# Fitting a nanobody to the mixed polar and aromatic surface of HlyU

This site on HlyU, a transcriptional activator from Roseobacteraceae, sets charged side chains beside aromatic and aliphatic ones. A binder has to cover the greasy patches while replacing the water it strips from the polar groups. All structures and binding outcomes here are computed, and none comes from an experiment.

Target sequence: MSFLKKLFGGGGGDTASPSTPAETHNGYTIFAEPVKDGGTWRIGARIEKEINGELKSHFMMRADTLQSFDDACKASLDKARMLVDQQGDSIFS

Starting nanobody: QVQLQESGGGLVQPGGSLRLSCAASGFTISSSSYSWVRQAPGEGREWVSYIPRGENRTYYARSVKGRFTIARDNVKNTLYLLMDSLKSDDTAVYYCARYVNENGKGPTTIHWGQGTQVTVSS

Predicted complex (target, then binder):
């Protein structure tokens, strides 16, 4: 924390967050990324895979919302795992 | 006019620190999500870290967790990768990657910077 504050010139404007490993599921990397929707969090996740030397990416978004950010992250991962299990690489098309 | 320009690479001894910068021009750094990705000689690209638009949670590859920090400075319009406790295995060209078209309605496009070399050698 103090190293980051020193490097960025101090202040509470530092956006450094706790270190979190990305989820890997069947060769896909999944980042939970709920989207703020008023007082709630909409289900959202970024799904990535390297195919033929290229990084492919898809942002999954659902209509469902949850009050807790942590709960939204868990639900977002669950939905993303289901999506890649069902559709595989076709999500990048 | 729209571009990402990496800087801050160089030669450093094992255990050292570097701060990589990715300066955005032609758009606001806060408008997108970003990754840092690295490529060692003769290797494929390896994802390193990801910061979403909301900055609610940052993500790191297992190999760099606890040593690297991704951050965004909206005032300076710049993305950073702070690298501590550098090892020889961290030697690579480091690229920043910007994600575009993130509304869920079509394929995401990735815009790459030109890269900055990091060399960790005794």
């Amino acid at each position: 924390m103090s190293f980051l504050k020193k490097l960025f010139g101090g202040g509470g404007g530092d956006t450094a967050s706790p270190s979190t490993p990305a989820e890997t599921h069947n060769g896909y990397t999944i980042f939970a990324e709920p989207v703020k929707d008023g007082g709630t969090w909409r289900i959202g996740a970024r799904i990535e895979k390297e195919i033929n030397g290229e990084l492919k990416s898809h942002f999954m978004m659902r209509a469902d919302t949850l009050q807790s950010f942590d709960d939204a992250c868990k639900a977002s991962l669950d939905k993303a795992r289901m999506l890649v299990d069902q559709q595989g690489d076709s999500i990048f098309s | 006019q729209v571009q990402l320009q990496e800087s801050g690479g160089g030669l450093v001894q094992p255990g050292g620190s570097l701060r990589l910068s990715c300066a955005a021009s032609g758009f606001t750094i806060s408008s997108s999500s970003y990754s840092w990705v690295r490529q060692a000689p003769g290797e494929g690209r390896e994802w390193v870290s990801y910061i979403p638009r909301g900055e609610n949670r940052t993500y790191y590859a297992r190999s760099v967790k606890g040593r690297f920090t991704i951050a965004r400075d909206n005032v300076k319009n710049t993305l950073y990768l702070l690298m501590d406790s550098l090892k020889s295995d961290d030697t690579a060209v480091y690229y920043c990657a910007r994600y575009v078209n993130e509304n869920g309605k079509g394929p995401t496009t990735i815009h790459w910077g030109q890269g900055t070399q990091v060399t960790v050698s005794s």

Numbering is sequential along each chain and follows no antibody scheme. Mutations are always in the nanobody, and each design is compared with the reference, the best design up to that point.

## Tyr34Met and Lys105Asp

Neither Tyr34 in CDR1 nor Lys105 in CDR3 keeps steady contact with the target. With both mutated, predicted affinity increases, and this design becomes the reference.

Asp105 forms a salt bridge with target Arg62, rests against target Met61 and hydrogen-bonds to its backbone. Binder Gly106 gains a backbone hydrogen bond with target Phe59, although binder Glu102 loses its salt bridge to target Arg46. An acid plausibly suits the nearby arginine better than lysine does, but Met34, still without steady contact, may also contribute.

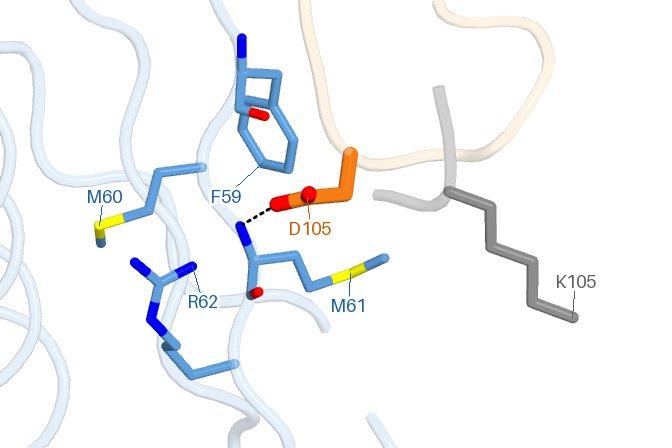
Lys105Asp near target Met61 and Arg62, with the old side chain gray, the new one orange and target residues blue. These views use one predicted model apiece and draw its polar contacts as dashes; the text follows the consensus of the predictions, so the two can differ.

## Gly104Phe and Gly106Ile

In CDR3, Gly104 grazes target Phe59 and Met61, while Gly106 pairs with the Phe59 backbone. Replacing both is expected to hurt.

Phe104 only brushes target Phe59, and the Ile106 backbone bonds to target His58 instead. The added bulk may rearrange the loop for little extra packing, though the two effects cannot be separated.

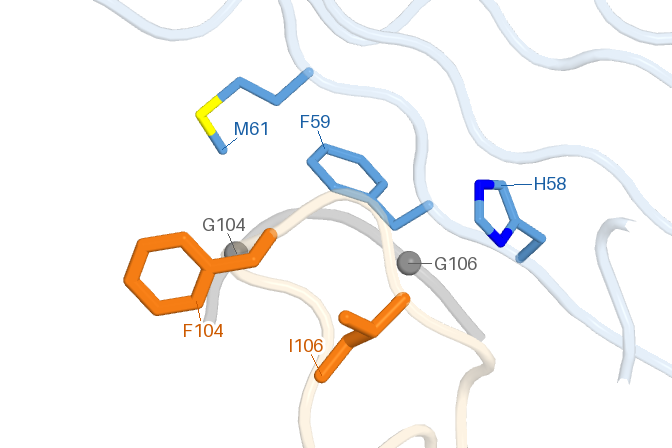
Gly104Phe and Gly106Ile with target His58, Phe59 and Met61.

## Gly106Asn

Here the glycine bonded to target Phe59 changes alone. The result is a large predicted loss.

The model finds no reliable binding pose. Close backbone pairing may depend on glycine's small size or its unusual range of backbone angles.

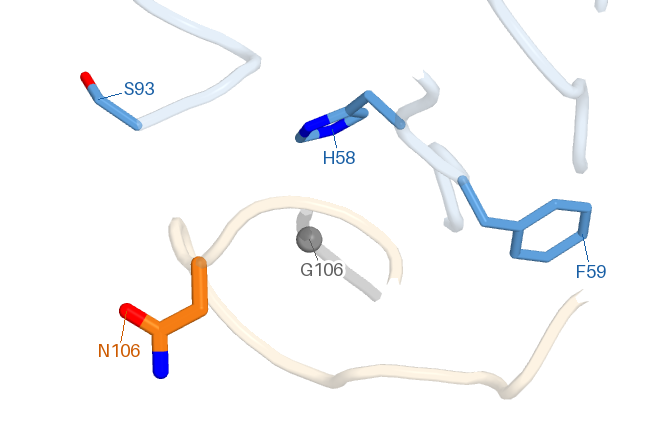
Gly106Asn overlaid on the reference pose, near target His58, Phe59 and Ser93.

## Glu55Leu

Glu55 in CDR2 has no stable partner on the target. Leucine is predicted to strengthen binding and is carried forward.

Binder Leu55 lies against target Glu33, Trp41 and Phe69, and the framework gains hydrogen bonds to target Glu50 and Gly53. Leucine probably helps by covering aromatic surface while removing a negative charge near a target acid.

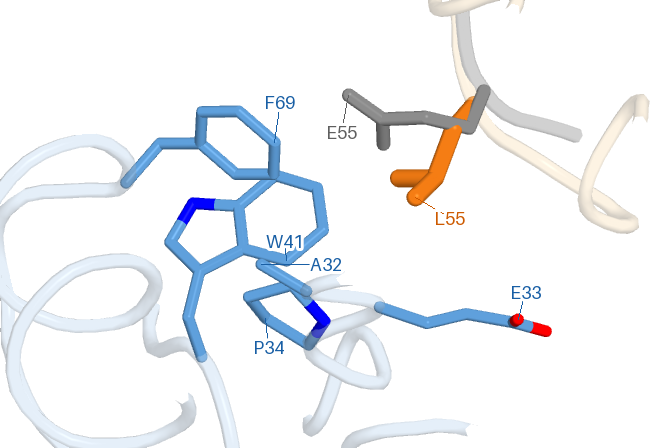
Glu55Leu among target Glu33, Trp41 and Phe69.

## Thr108Leu

Thr108 in CDR3 hydrogen-bonds to target Arg46 and lies along target Ser57, backbone bonded to backbone. Predicted affinity decreases sharply with leucine.

No dependable complex emerges. Leucine is larger and has no hydroxyl, so either crowding or lost polarity could be responsible.

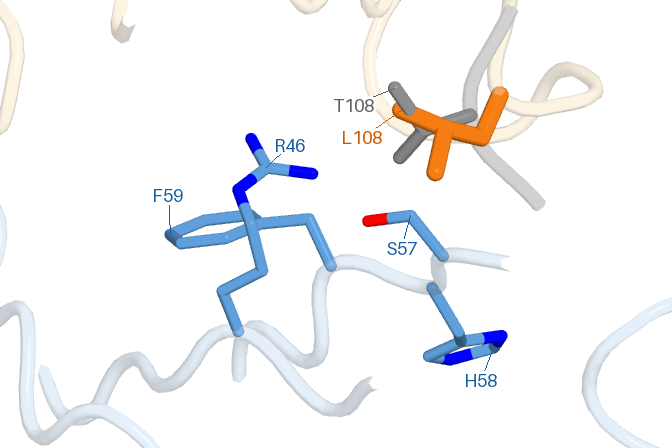
Thr108Leu overlaid on the reference pose, beside target Arg46 and Ser57.

## Gly106Asp

Aspartate replaces the CDR3 glycine that pairs with target Phe59. This is expected to hurt badly.

As with asparagine, the binding geometry is unresolved. The neutral and charged side chains fare alike, which points to the loss of glycine more than to charge.

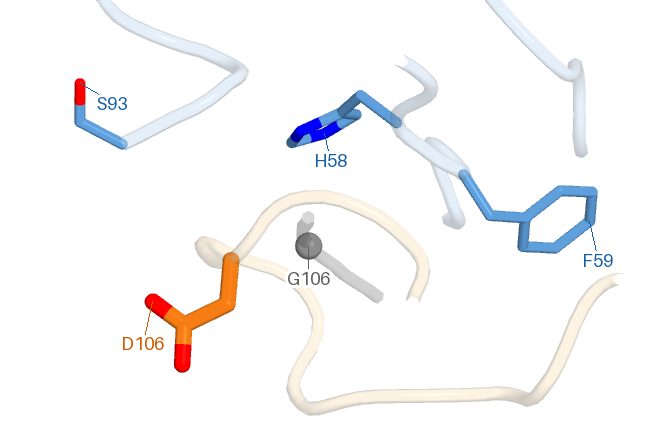
Gly106Asp overlaid on the reference pose, near target His58 and Phe59.

## Tyr99Phe

Tyr99 in CDR3 contacts target Arg46, Glu48 and Ser57, with a hydrogen bond to Glu48. Removing its hydroxyl is predicted to weaken binding greatly.

The nanobody can no longer be placed with confidence. Since the ring is retained, the bond to target Glu48 is the likeliest missing ingredient.

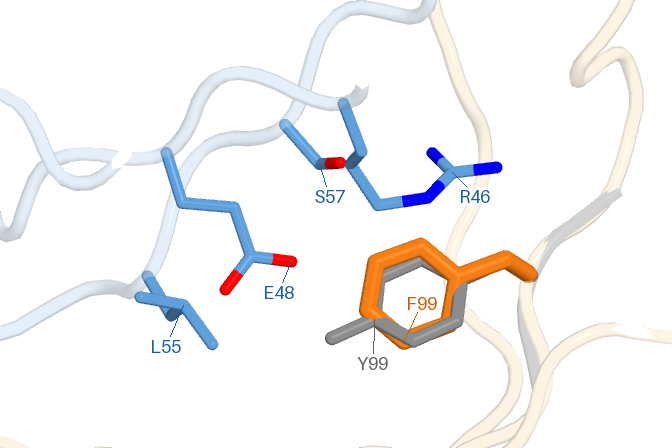
Tyr99Phe overlaid on the reference pose, with target Arg46, Glu48 and Ser57.

## Tyr59Val

Tyr59 in CDR2 spans target Thr20, Pro21, Ala22 and Phe31 and hydrogen-bonds to the backbone of target Ala32. Valine brings a steep predicted loss.

There is no trustworthy pose to inspect, but valine is presumably too short to cover this patch, and its side chain cannot hydrogen-bond.

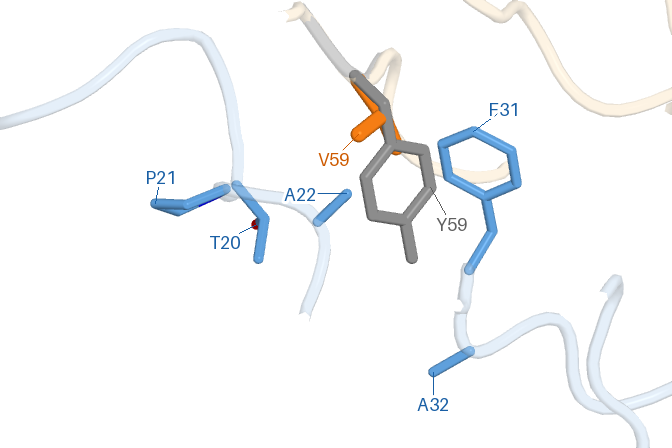
Tyr59Val overlaid on the reference pose, near target Thr20, Phe31 and Ala32.

## Tyr99Trp

A larger aromatic replaces the tyrosine that meets target Arg46, Glu48 and Ser57. Predicted affinity decreases substantially.

Trp99 holds no steady contact, and the framework bonds to target Glu50 and Gly53 disappear. Taken with the phenylalanine result, this suggests that the site needs a well-placed hydroxyl as well as a ring.

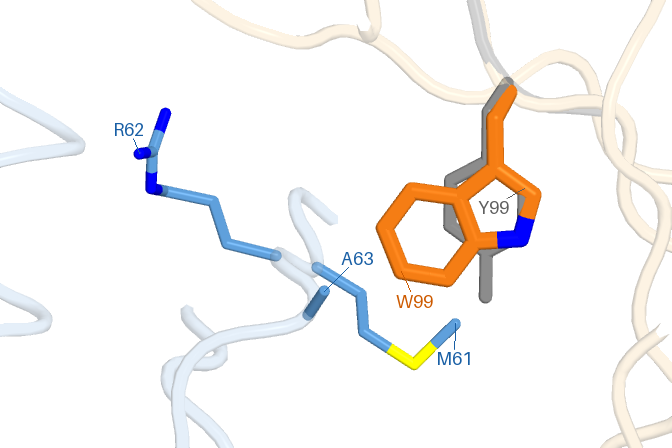
Tyr99Trp in the variant's pose, with target Met61, Arg62 and Ala63.

## Thr108Val

Valine swaps a methyl for the hydroxyl of Thr108, which bonds to target Arg46 and Ser57. The mutation is expected to hurt severely.

No convincing pose is found. Valine closely matches threonine in shape, so lost hydrogen bonding explains this and the leucine result better than bulk does.

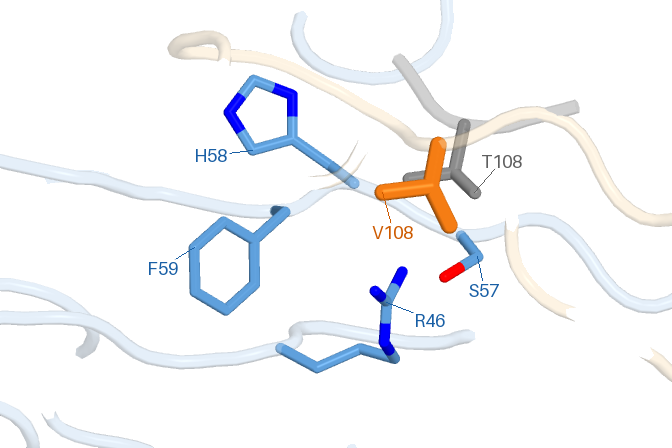
Thr108Val overlaid on the reference pose, beside target Arg46 and Ser57.

## Ser32Tyr

Ser32 in CDR1 makes no lasting contact with the target. Tyrosine gives a predicted gain and joins the reference.

Tyr32 makes no lasting contact either, so the interface contacts do not explain the improvement.

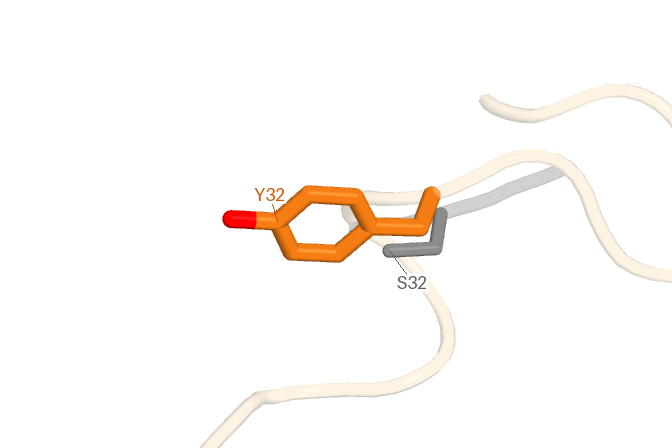
Ser32Tyr, with no target residue close enough to draw.

## Tyr59Leu and Asp105Phe

Tyr59 covers the patch around target Phe31, and Asp105 now simply rests on target Met61. Together, these mutations are predicted to weaken binding markedly.

The pose is too uncertain to interpret. Losing Tyr59 could be enough, as valine suggests, but the cost of Phe105 is unknown.

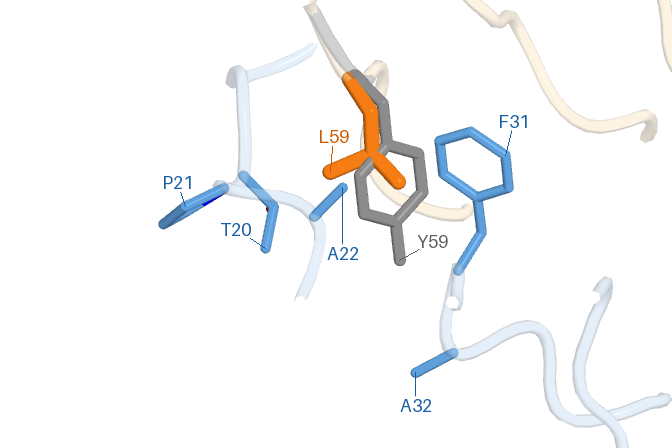
Tyr59Leu overlaid on the reference pose, near target Ala22, Phe31 and Ala32.

## Ser33Asn

Ser33 in CDR1 hydrogen-bonds to target Glu33. With asparagine, the predicted loss is large.

Asn33 only skims target Glu33 and Arg46. The pose shifts, and binder Leu55 loses contact with target Glu33 and Phe69. The longer amide apparently cannot reproduce serine's short-range bond.

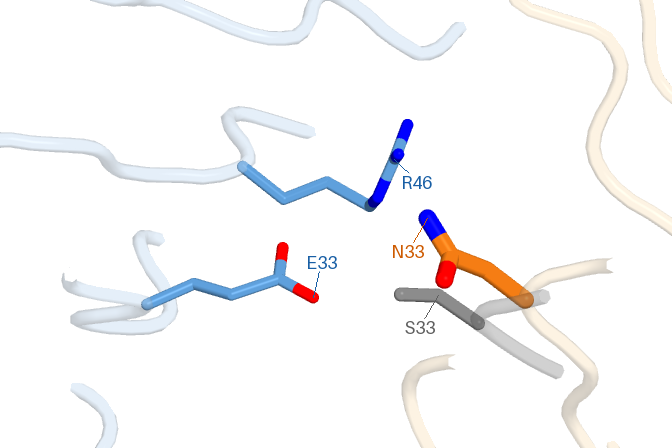
Ser33Asn beside target Glu33 and Arg46.

## Pro107Tyr

Pro107 in CDR3 sits against Phe92 and Ser93 at the end of the target chain. Tyrosine is expected to hurt considerably.

Tyr107 finds no steady partner, the nanobody shifts, and framework Leu82 leaves target Phe3 and Leu4. Proline may supply both a compact fit and a constraint on loop shape.

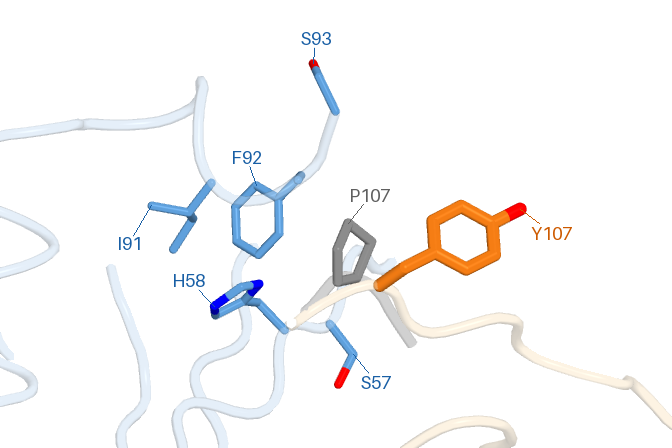
Pro107Tyr with target Ile91, Phe92 and Ser93.

## Arg57Ser and Tyr59Ser

In CDR2, Arg57 leans on target Thr20 and Phe69, while Tyr59 reaches target Phe31 and Ala32. Shortening both makes predicted affinity decrease steeply.

The model settles on no credible arrangement. Two serines probably give up too much packing, although the share due to Arg57Ser is not isolated.

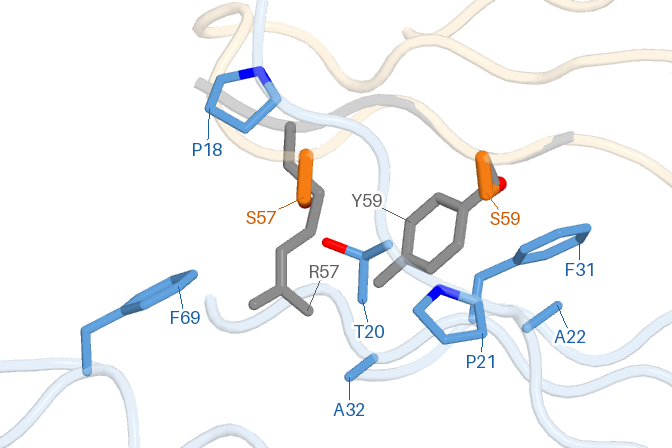
Arg57Ser and Tyr59Ser overlaid on the reference pose, near target Thr20, Phe31 and Phe69.

## Pro107Val

A small hydrophobic residue replaces the proline against target Phe92 and Ser93. Binding is predicted to weaken greatly.

Val107 keeps neither contact, and backbone bonds to target Gly53 and Pro18 are lost elsewhere. With small and large replacements both disfavored, proline's ring geometry seems to be what matters.

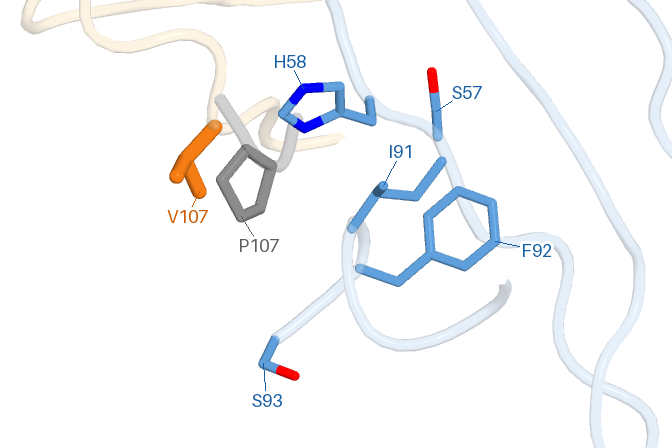
Pro107Val with target His58, Phe92 and Ser93.

## Tyr59Trp and Thr108Asn

Tyr59 bonds to target Ala32 beside Phe31, and Thr108 to target Arg46 and Ser57. Mutating the pair produces a large predicted loss.

Trp59 retains much of the packing but bonds to the backbone of target Thr20 instead of Ala32. Asn108 keeps both partners and adds a bond to target Phe59. Elsewhere, binder Ser33 and Thr58 lose their bonds to target Glu33 and Pro18, respectively. The larger side chains may fit locally at the expense of other contacts, though neither can be blamed alone.

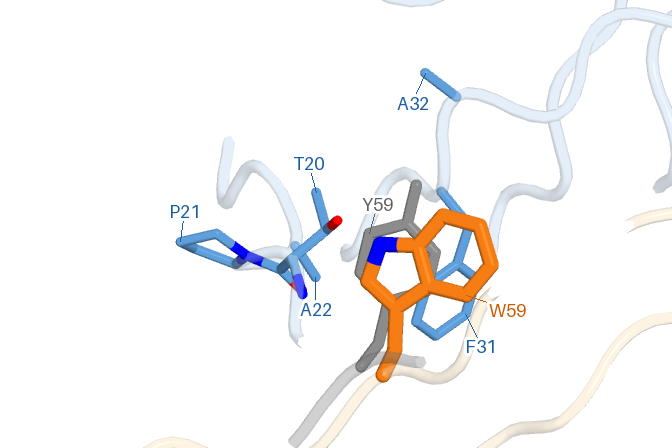
Tyr59Trp among target Thr20, Ala22, Phe31 and Ala32.

## The best design and what HlyU favors

The best design combines Ser32Tyr, Tyr34Met, Glu55Leu and Lys105Asp, and its predicted binding is far stronger than that of the start.

Final sequence: QVQLQESGGGLVQPGGSLRLSCAASGFTISSYSMSWVRQAPGEGREWVSYIPRGLNRTYYARSVKGRFTIARDNVKNTLYLLMDSLKSDDTAVYYCARYVNENGDGPTTIHWGQGTQVTVSS

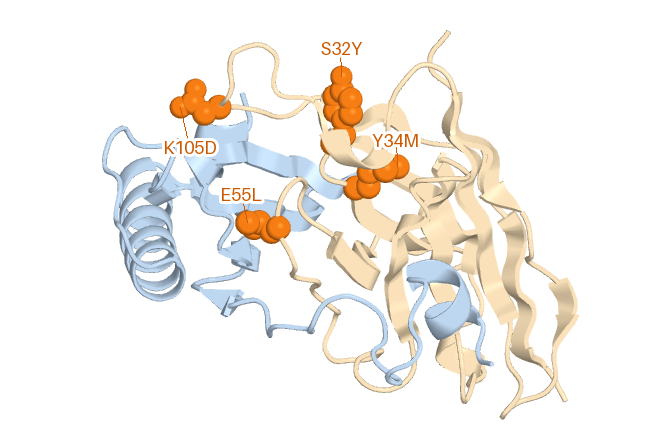
The final complex, with the target pale blue, the binder pale orange and side chains that differ from the start as orange spheres.

The predictions favor precisely placed hydroxyls on the binder: Ser33 for target Glu33, Tyr59 for the backbone of target Ala32, Tyr99 for target Glu48 and Thr108 for target Arg46. They also favor keeping Gly106 and Pro107, which appear to shape CDR3 for backbone pairing along a target strand.

At binder position 55, leucine is preferred to an acid beside target Trp41 and Phe69. Aspartate at 105, near target Met61, is favored in combination with Met34, and Tyr32 is expected to help for reasons the contacts leave open.

The predictions argue against removing those hydroxyls, adding a side chain at 106 or replacing the proline. Even swaps that look conservative, such as Tyr99Phe and Thr108Val, carry large predicted losses on this surface.